# Antibody recognition of a tail protein

The target is a tail protein, or possibly one domain of it. Its site combines helical surfaces, where charged side chains surround small nonpolar patches, with loops that offer backbone groups for hydrogen bonding. The binder is an antibody Fv, numbered sequentially along each chain.

Target: MPITSTAEARNIMNNMAYEGIVAGAIQFVGDEKLTVPEGNIDWCRVQITHVVGNQETLANFNGVRRYNRTGTIIVQCFAPLSDRGFSRAEALAEQAVKVYEGKAGAGGIWFRNVRSVEVGAADGWHQFNAIAEFDYSIKR

Starting design: VH: EVQLLESGGGLVQPGGSLRLSCAASGFTISDYVMSWVRQAPGKGLEWVSAIGRRVGTTYYADSVKGRFTISRDNSKNTLYLQMNSLRAEDTAVYYCAKVESSQMKGFFWGQGTLVTVSS VL: DIQMTQSPSSLSASVGDRVTITCRASQSIAILLNWYQQKPGKAPKLLIYAADSLESGVPSRFSGSGSGTDFTLTISSLQPEDFATYYCQQIFDNYFTFGQGTKVEIK

Predicted starting complex, target first:
């Protein structure tokens, strides 16, 4: 199904995270009230940020116009500061990297520079981030 | 509490079809990855299929791809495995499983249902 | 696909022995590795999750270690109830593959 809006693209990327990150609970920025979970659980927060830039490409020679969209998806991965929390947060981020790494054309969205980054420990949590850059086109 | 109740096992001829059911209680089935695992007599555990949370993307072992279909009916809170073109090597106990996501635990297992494929 | 290889396929041991079972993944699975015990006629029972975390109610003689591709289950002093088949399982992706199993038998 072709992508017709940034909302559709956001939904596709959120669903990839939701289905592919099996080892923790998941929150999505913008869809729900964000809360810090209580208890000894591992969890993720998915944030998608589009970059401003809506240039038509020169490859539009056949009368079909394309509107490019680019941005970054960040999966913040958390585990409690309790025993093994560092490794658990890291494992969530590695799962998230696998979700997006090499997924060219997933729902019409391409991902690149997919990586895991150690953030550190704060406020009761160890944190790692999985970060990916994405591109897609909207056709009209 | 959490229960998984498999049914639909039995004797079937090669080339035949069978649908397994797994009725879930104590949790909402679409909130979890659900899976089927089988074990042939005297053999090890073999992962068969899974269905993802929310959208329900399906995954299959190569040995069953194209012949088996995993699905769920969220209104009945029930997982299914449609098994077509059955072969003697599909004879096994089939387990329904819920994937436990908290603290990276694995499967919560049902009791299993026996499928026998023989003439 | 991620393949899981256990070693040995079987072993014989006496009560009190230290038993070591290994599991190797074909690619990194971080710490997302479970160990199960199965006795004849029963569903598998979770022993170890997240490579080295002991499930509630499992005796402390069981321990796990490893990360990445190489993992170990150790039983420090084998008891009569530990004669069973043991399986590793990866949960890194949605294909949840198992090792082929290791049967621990009485010597």
């Amino acid at each position: 199904m072709p992508i017709t809006s940034t909302a559709e693209a956001r939904n596709i990327m959120n669903n990839m995270a939701y289905e592919g990150i099996v080892a923790g609970a998941i929150q999505f920025v913008g869809d729900e009230k964000l809360t810090v979970p209580e208890g000894n659980i591992d969890w993720c927060r998915v944030q998608i940020t589009h970059v401003v830039g809506n240039q038509e490409t020169l490859a539009n020679f056949n009368g079909v116009r394309r509107y490019n969209r680019t941005g970054t998806i960040i999966v913040q991965c958390f585990a409690p500061l309790s025993d093994r929390g560092f490794s658990r947060a890291e494992a969530l981020a590695e799962q998230a990297v696998k979700v997006y790494e090499g997924k060219a054309g997933a729902g019409g969205i391409w991902f690149r520079n997919v990586r895991s980054v150690e953030v550190g420990a704060a406020d009761g949590w160890h944190q790692f981030n999985a970060i990916a850059e994405f591109d897609y086109s909207i056709k009209r | 509490e959490v229960q998984l109740l498999e049914s639909g096992g039995g004797l079937v001829q090669p080339g035949g079809s069978l649908r397994l059911s797994c009725a879930a209680s104590g949790f909402t089935i679409s909130d979890y990855v659900m899976s089927w695992v089988r074990q042939a007599p005297g053999k090890g555990l073999e992962w068969v299929s899974a269905i993802g949370r929310r959208v329900g993307t399906t995954y299959y072992a190569d040995s069953v791809k194209g012949r088996f279909t995993i699905s769920r009916d969220n209104s009945k809170n029930t997982l299914y495995l449609q098994m077509n073109s059955l072969r003697a090597e599909d004879t096994a106990v089939y387990y329904c499983a819920k994937v436990e996501s908290s603290q990276m635990k694995g499967f919560f297992w049902g009791q299993g249902t026996l499928v026998t494929v023989s003439s | 696909d991620i393949q899981m290889t256990q070693s040995p396929s079987s072993l014989s041991a006496s009560v009190g022995d230290r038993v070591t079972i290994t599991c190797r993944a074909s690619q990194s699975i971080a710490i997302l590795l479970n160990w199960y015990q199965q006795k004849p006629g029963k569903a598998p029972k979770l022993l170890i999750y997240a490579a080295d975390s002991l499930e509630s109610g499992v005796p402390s003689r069981f321990s796990g270690s490893g990360s990445g591709t190489d993992f170990t289950l150790t039983i420090s002093s084998l008891q009569p109830e530990d004669f069973a088949t043991y399986y590793c399982q990866q949960i890194f992706d949605n294909y949840f593959t198992f090792g082929q199993g290791t049967k621990v038998e009485i010597k």

Binder residues are marked VH or VL, and unmarked residues belong to the target. At the start, CDR-H2 meets Tyr18, Glu19 and Ile21, CDR-H3 reaches Ala23, Asn40 and Arg88, and the VL loops lie along the stretch from Arg84 to Lys98. Every structure and outcome here reflects how a prediction model sees the interface, and none is a laboratory measurement.

## VH Q103H, VH M104I and VL L32S

With VH Q103H, VH M104I and VL L32S, the antibody is far less likely to bind, by the model. Originally, VH Gln103 hydrogen-bonds to the Asn40 backbone, VH Met104 rests against Ala23, Arg88 and Leu92, and VL Leu32 covers Ala23 and Ala91. The variant cannot be placed reliably. Lost nonpolar contact is a plausible cause, but no single mutation can be blamed. The starting sequence remains the working design.

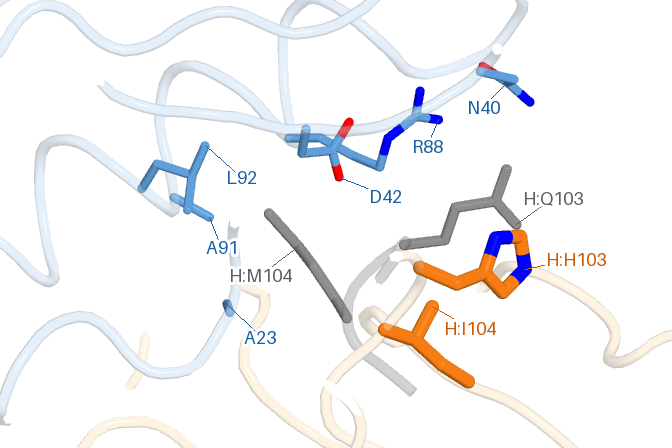
VH M104I and Q103H are overlaid near Ala23, Asn40, Arg88 and Leu92, with old side chains gray, new ones orange and target residues blue. In every panel, a dashed line is a polar contact in that particular model; the text counts only contacts that most of the models share.

## VH V55G, VH Q103R and VL A30V

Predicted affinity increases with VH V55G, VH Q103R and VL A30V. The larger VL Val30 keeps alanine's contact with Ala91 and extends to Glu94. VH Gly55, like the valine, only grazes Glu19, while VH Arg103 gives up the Asn40 hydrogen bond and finds no steady partner.

Elsewhere, VH Val33 and VH Val99 settle against Val22 and the VH Arg54 backbone bonds to Glu19, although VH Thr57 and VL Asn94 lose their bonds to that residue. Better nonpolar packing may outweigh the losses. All three mutations enter the working design.

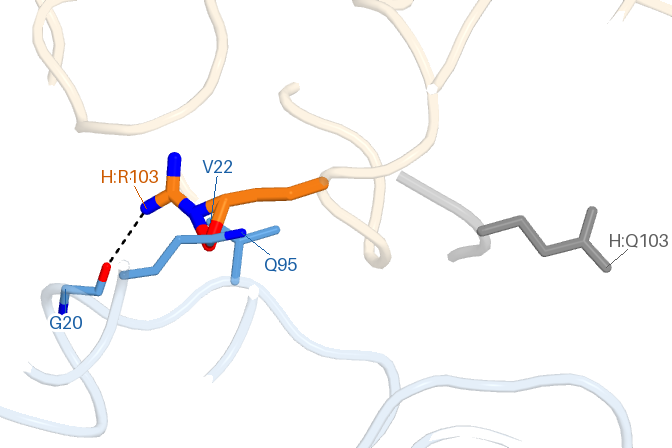
VH Q103R is shown in an overlay with Gly20, Val22 and Gln95.

## VH R53Y, VL S53R and VL F92D

The modelled interface deteriorates sharply under VH R53Y, VL S53R and VL F92D. In the working design, VH Arg53 lies against Tyr18 and hydrogen-bonds to the backbones of Tyr18 and Ile21, VL Phe92 leans on Glu94 and Lys98, and VL Ser53 has no regular contact. No dependable pose emerges, perhaps because two engaged side chains are replaced at once, and the set is dropped.

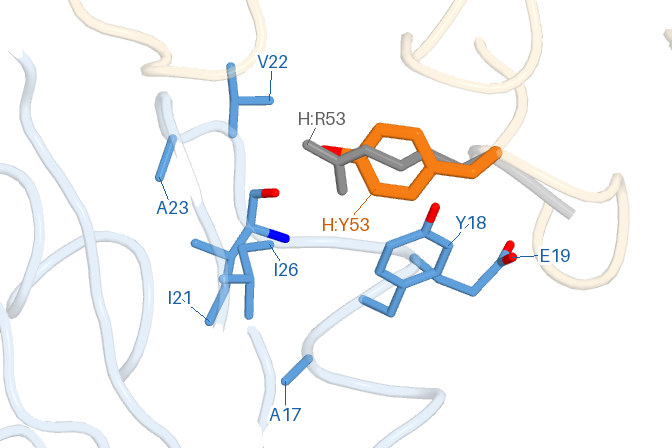
VH R53Y is superimposed beside Tyr18, Glu19 and Ile21.

## VH R53H

On its own, VH R53H is expected to hurt greatly. The model finds no convincing placement for this variant. Histidine is shorter than arginine and mostly neutral, so it probably cannot reproduce the guanidinium group's bonds to the Tyr18 and Ile21 carbonyls. Arginine stays.

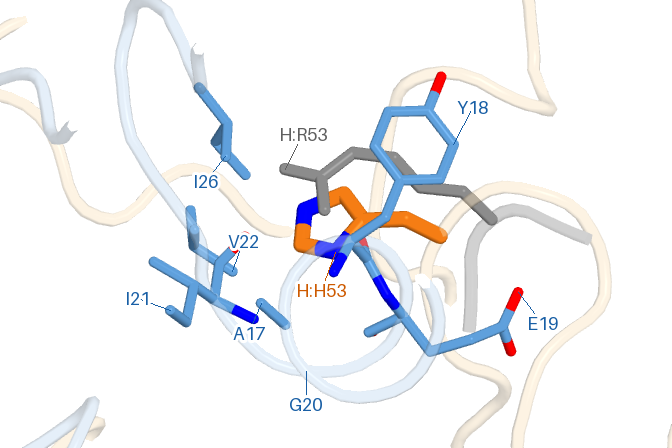
An overlay shows VH R53H near Tyr18, Gly20 and Ile21.

## VH R53K, VL V30I and VL F92W

Combining VH R53K, VL V30I and VL F92W decreases predicted affinity steeply. Each mutation is conservative, yet the pose becomes uncertain. Lysine keeps the charge near Tyr18 and Ile21 but lacks arginine's flat array of donors, while isoleucine and tryptophan add bulk near Glu94. Their effects cannot be separated here, and none is kept.

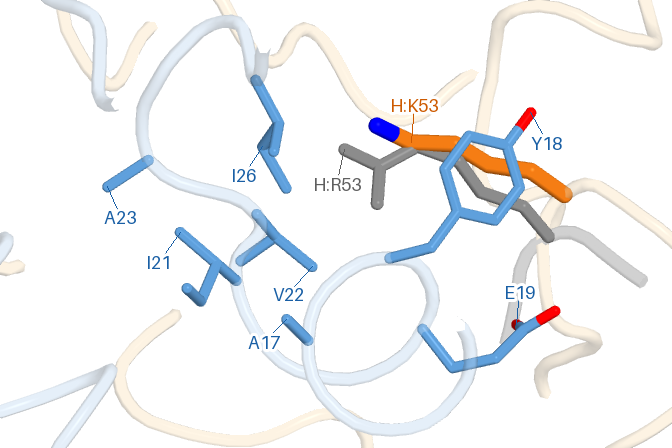
VH R53K appears with Tyr18, Glu19 and Ile21.

## VH G55R, Y59H and R103K

The design carrying VH G55R, Y59H and R103K is much less likely to bind, by the model. VH Arg55 gains a hydrogen bond to Asn15, VH His59 loses tyrosine's faint contact with Gly20, and VH Lys103 brushes Asn40 and Asp42. Meanwhile, the backbones of VH Arg54 and VH Gly56 release Glu19, and VH Val99 leaves Val22. Disturbing this grip may cost more than the new contacts repay, and the working design stands.

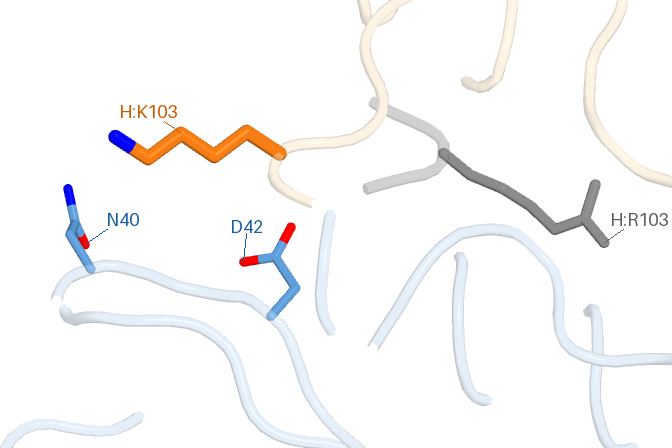
VH R103K is overlaid beside Asn40 and Asp42.

## VL F92W

VL F92W alone brings a large decrease in predicted affinity. Phenylalanine sits against Glu94 and Lys98, presumably along their aliphatic stems, whereas the tryptophan variant has no reliable pose. The larger ring may not fit, so phenylalanine is retained. This mutation could also account for the earlier result with VH R53K, leaving that lysine's own effect unknown.

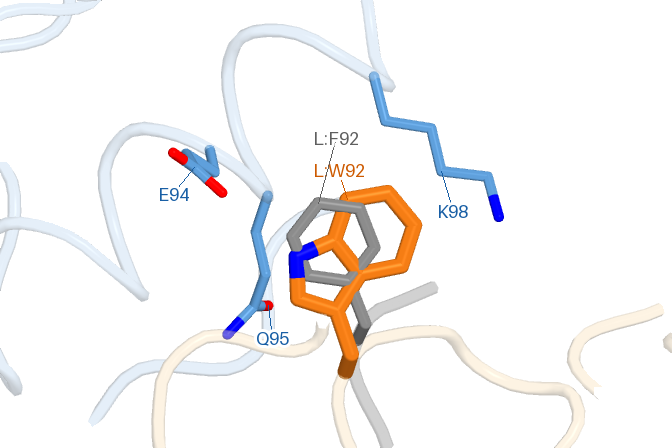
VL F92W is drawn with Glu94, Gln95 and Lys98.

## VL L32N

With VL L32N, the modelled interface deteriorates markedly. Leucine packs against Ala91, but asparagine hardly reaches it, and VH Val33 loses Val22. A polar amide is probably a poor partner for alanine's methyl group, and a new backbone bond from VH Arg53 to Glu19 does not compensate. The mutation is discarded.

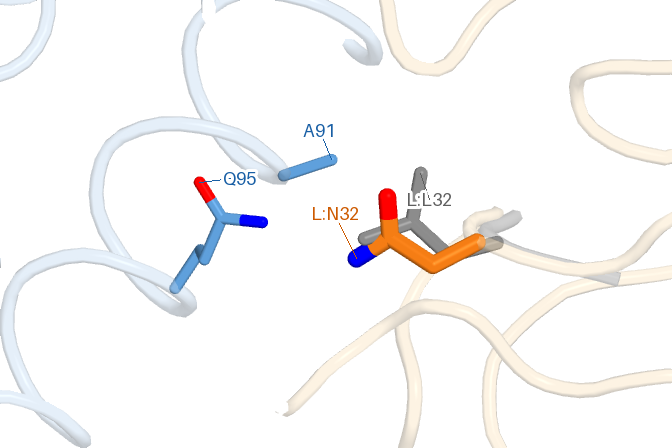
VL L32N is shown beside Ala91 and Gln95.

## VH V33I

VH V33I is expected to help. Valine contacts Val22, whereas isoleucine, one carbon larger, rests on Gly20, and the VH Arg53 backbone gains a bond to Glu19. Glycine leaves its main chain exposed, so the longer side chain may fill space there and steady the neighboring CDR-H2. The mutation joins the working design.

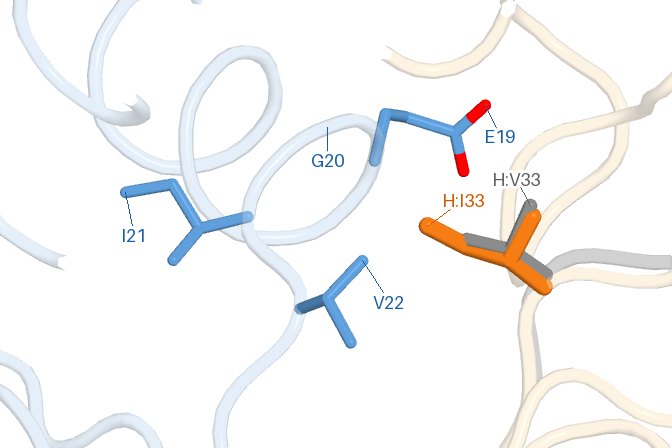
VH V33I appears alongside Glu19, Gly20, Ile21 and Val22.

## VL L32V

Predicted affinity is essentially unchanged by VL L32V. Valine only skims Ala91 and Gln95, but VH Met104 now packs against Ala91 and VL Phe92 against Gln95. Asparagine loosened the same contact at much greater cost, which suggests that nonpolar character matters more here than length. The working design keeps leucine.

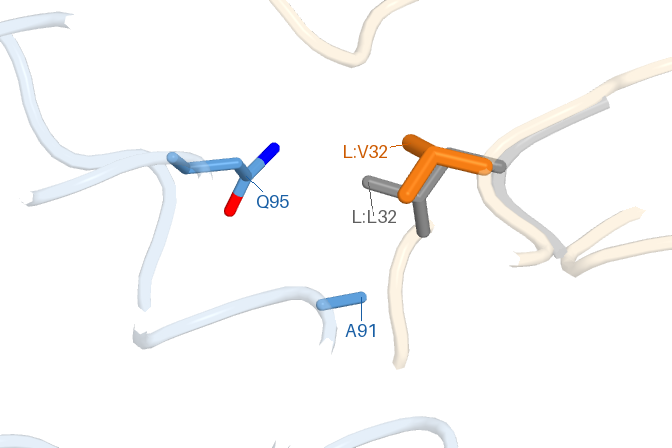
VL L32V is drawn with Ala91 and Gln95.

## VH R103K

VH R103K leaves the antibody about as likely to bind, by the model. Both side chains lie against Asn40. Lysine avoids arginine's close approach to the like-charged Arg88, but that relief brings no evident benefit, and arginine remains.

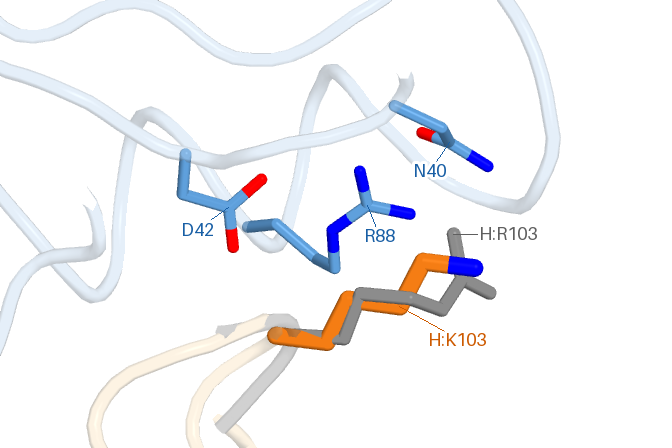
VH R103K is shown with Asn40, Asp42 and Arg88.

## VH G52K, VH S101I and VL I31Q

Together, VH G52K, VH S101I and VL I31Q are expected to hurt severely. Beforehand, VH Gly52 lightly touches Glu19, VH Ser101 bonds backbone to backbone with Gly24, and VL Ile31 contacts Ser87. The variant has no trustworthy pose, so crowding from the larger VH residues is only a conjecture. None is carried forward.

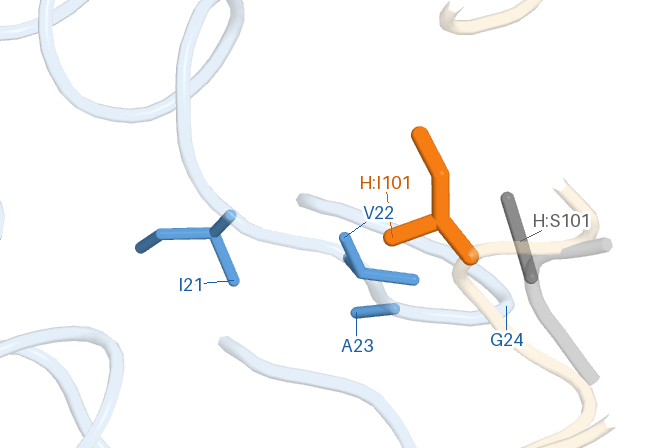
VH S101I is superimposed near Val22, Ala23 and Gly24.

## VH G52T

Predicted affinity decreases sharply with VH G52T. Threonine packs against Glu19 and hydrogen-bonds to it, which glycine does not. However, VH Ile33 and VL Asn94 lose Gly20, and VH Arg53 loses its backbone bond to Glu19. A side chain here seems to displace the surrounding network, so glycine is kept.

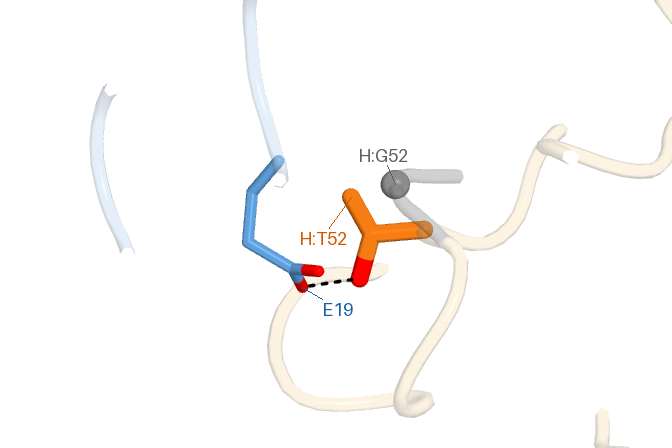
VH G52T appears next to Glu19.

## VH S101Q, VL V30Y and VL I91D

The modelled interface improves with VH S101Q, VL V30Y and VL I91D. VH Gln101 preserves the backbone bond to Gly24 and adds packing against Val22 and Ala23, while VH Ser102 gains contact with Ile41 and a main-chain bond to Asp42.

Where VL Val30 meets only Ala91 in the working design, VL Tyr30 spans Glu90, Ala91 and Glu94 and hydrogen-bonds to Glu94. A ring tipped with a hydroxyl plausibly suits an alanine flanked by acids. VL Asp91, like the isoleucine, scarcely contacts Gln95. No mutation is isolated, and all three are adopted.

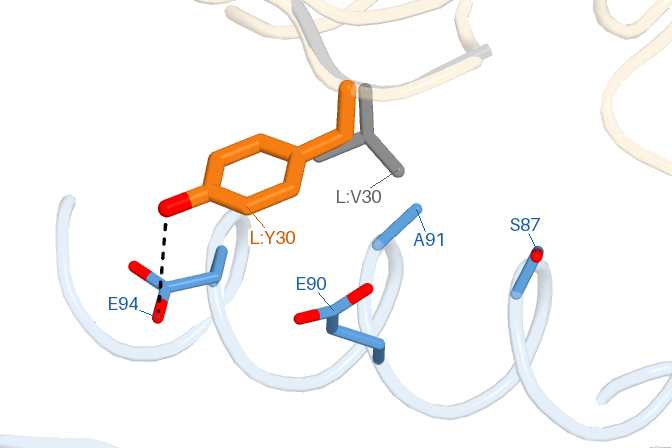
VL V30Y is drawn with Ser87, Glu90, Ala91 and Glu94.

## VL L32A, D52G and D93R

VL L32A, D52G and D93R make binding far less likely, by the model. They remove leucine's packing against Ala91 and the salt bridge from VL Asp52 to Arg84, and they reverse a charge near Lys98. Any of these could contribute, but the variant's pose is too uncertain to tell. The set is not kept.

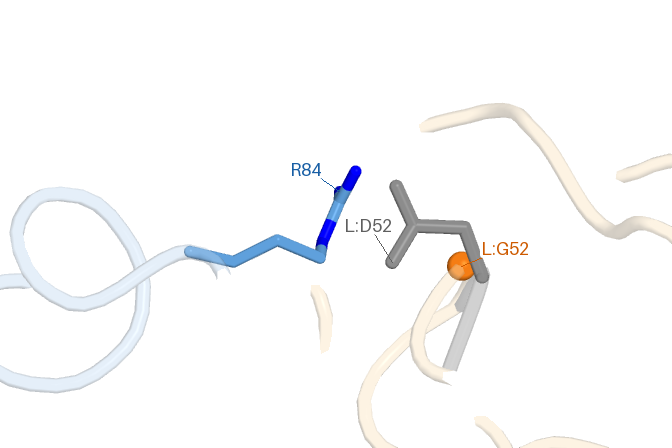
VL D52G is overlaid beside Arg84.

## The resulting antibody

The best design carries VH V33I, V55G, S101Q and Q103R with VL A30Y and I91D, and its predicted affinity is far above that of the start.

Final design: VH: EVQLLESGGGLVQPGGSLRLSCAASGFTISDYIMSWVRQAPGKGLEWVSAIGRRGGTTYYADSVKGRFTISRDNSKNTLYLQMNSLRAEDTAVYYCAKVEQSRMKGFFWGQGTLVTVSS VL: DIQMTQSPSSLSASVGDRVTITCRASQSIYILLNWYQQKPGKAPKLLIYAADSLESGVPSRFSGSGSGTDFTLTISSLQPEDFATYYCQQDFDNYFTFGQGTKVEIK

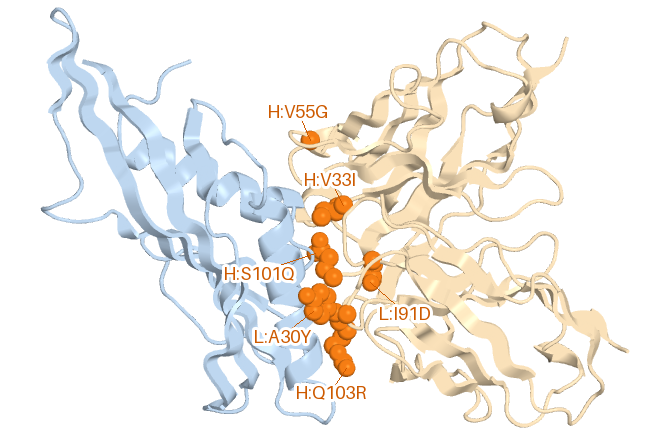
The whole complex shows the target in pale blue, the binder in pale orange and side chains that differ from the start as orange spheres.

## What the target wants from a binder

The predictions favor a close fit around Tyr18 to Val22. VH Arg53 supplies donors for the target's backbone, the CDR-H2 main chain holds Glu19, VH Gly52 appears to leave needed room, and the aliphatic VH Ile33 and VH Val99 cover Gly20 and Val22. VH Gln101 and VH Ser102 add main-chain pairing, while VH position 103 accepts either arginine or lysine.

Along the helix bearing Ala91, the favored arrangement has phenylalanine at VL 92 and leucine or valine at VL 32. It also includes tyrosine at VL 30 and an aspartate at VL 52 facing Arg84, although neither position is tested alone.

The predictions argue against histidine at VH 53, added bulk at VH 52, tryptophan at VL 92 and a polar residue at VL 32. They also disfavor gaining a local hydrogen bond at the expense of the network around Glu19 and Gly20.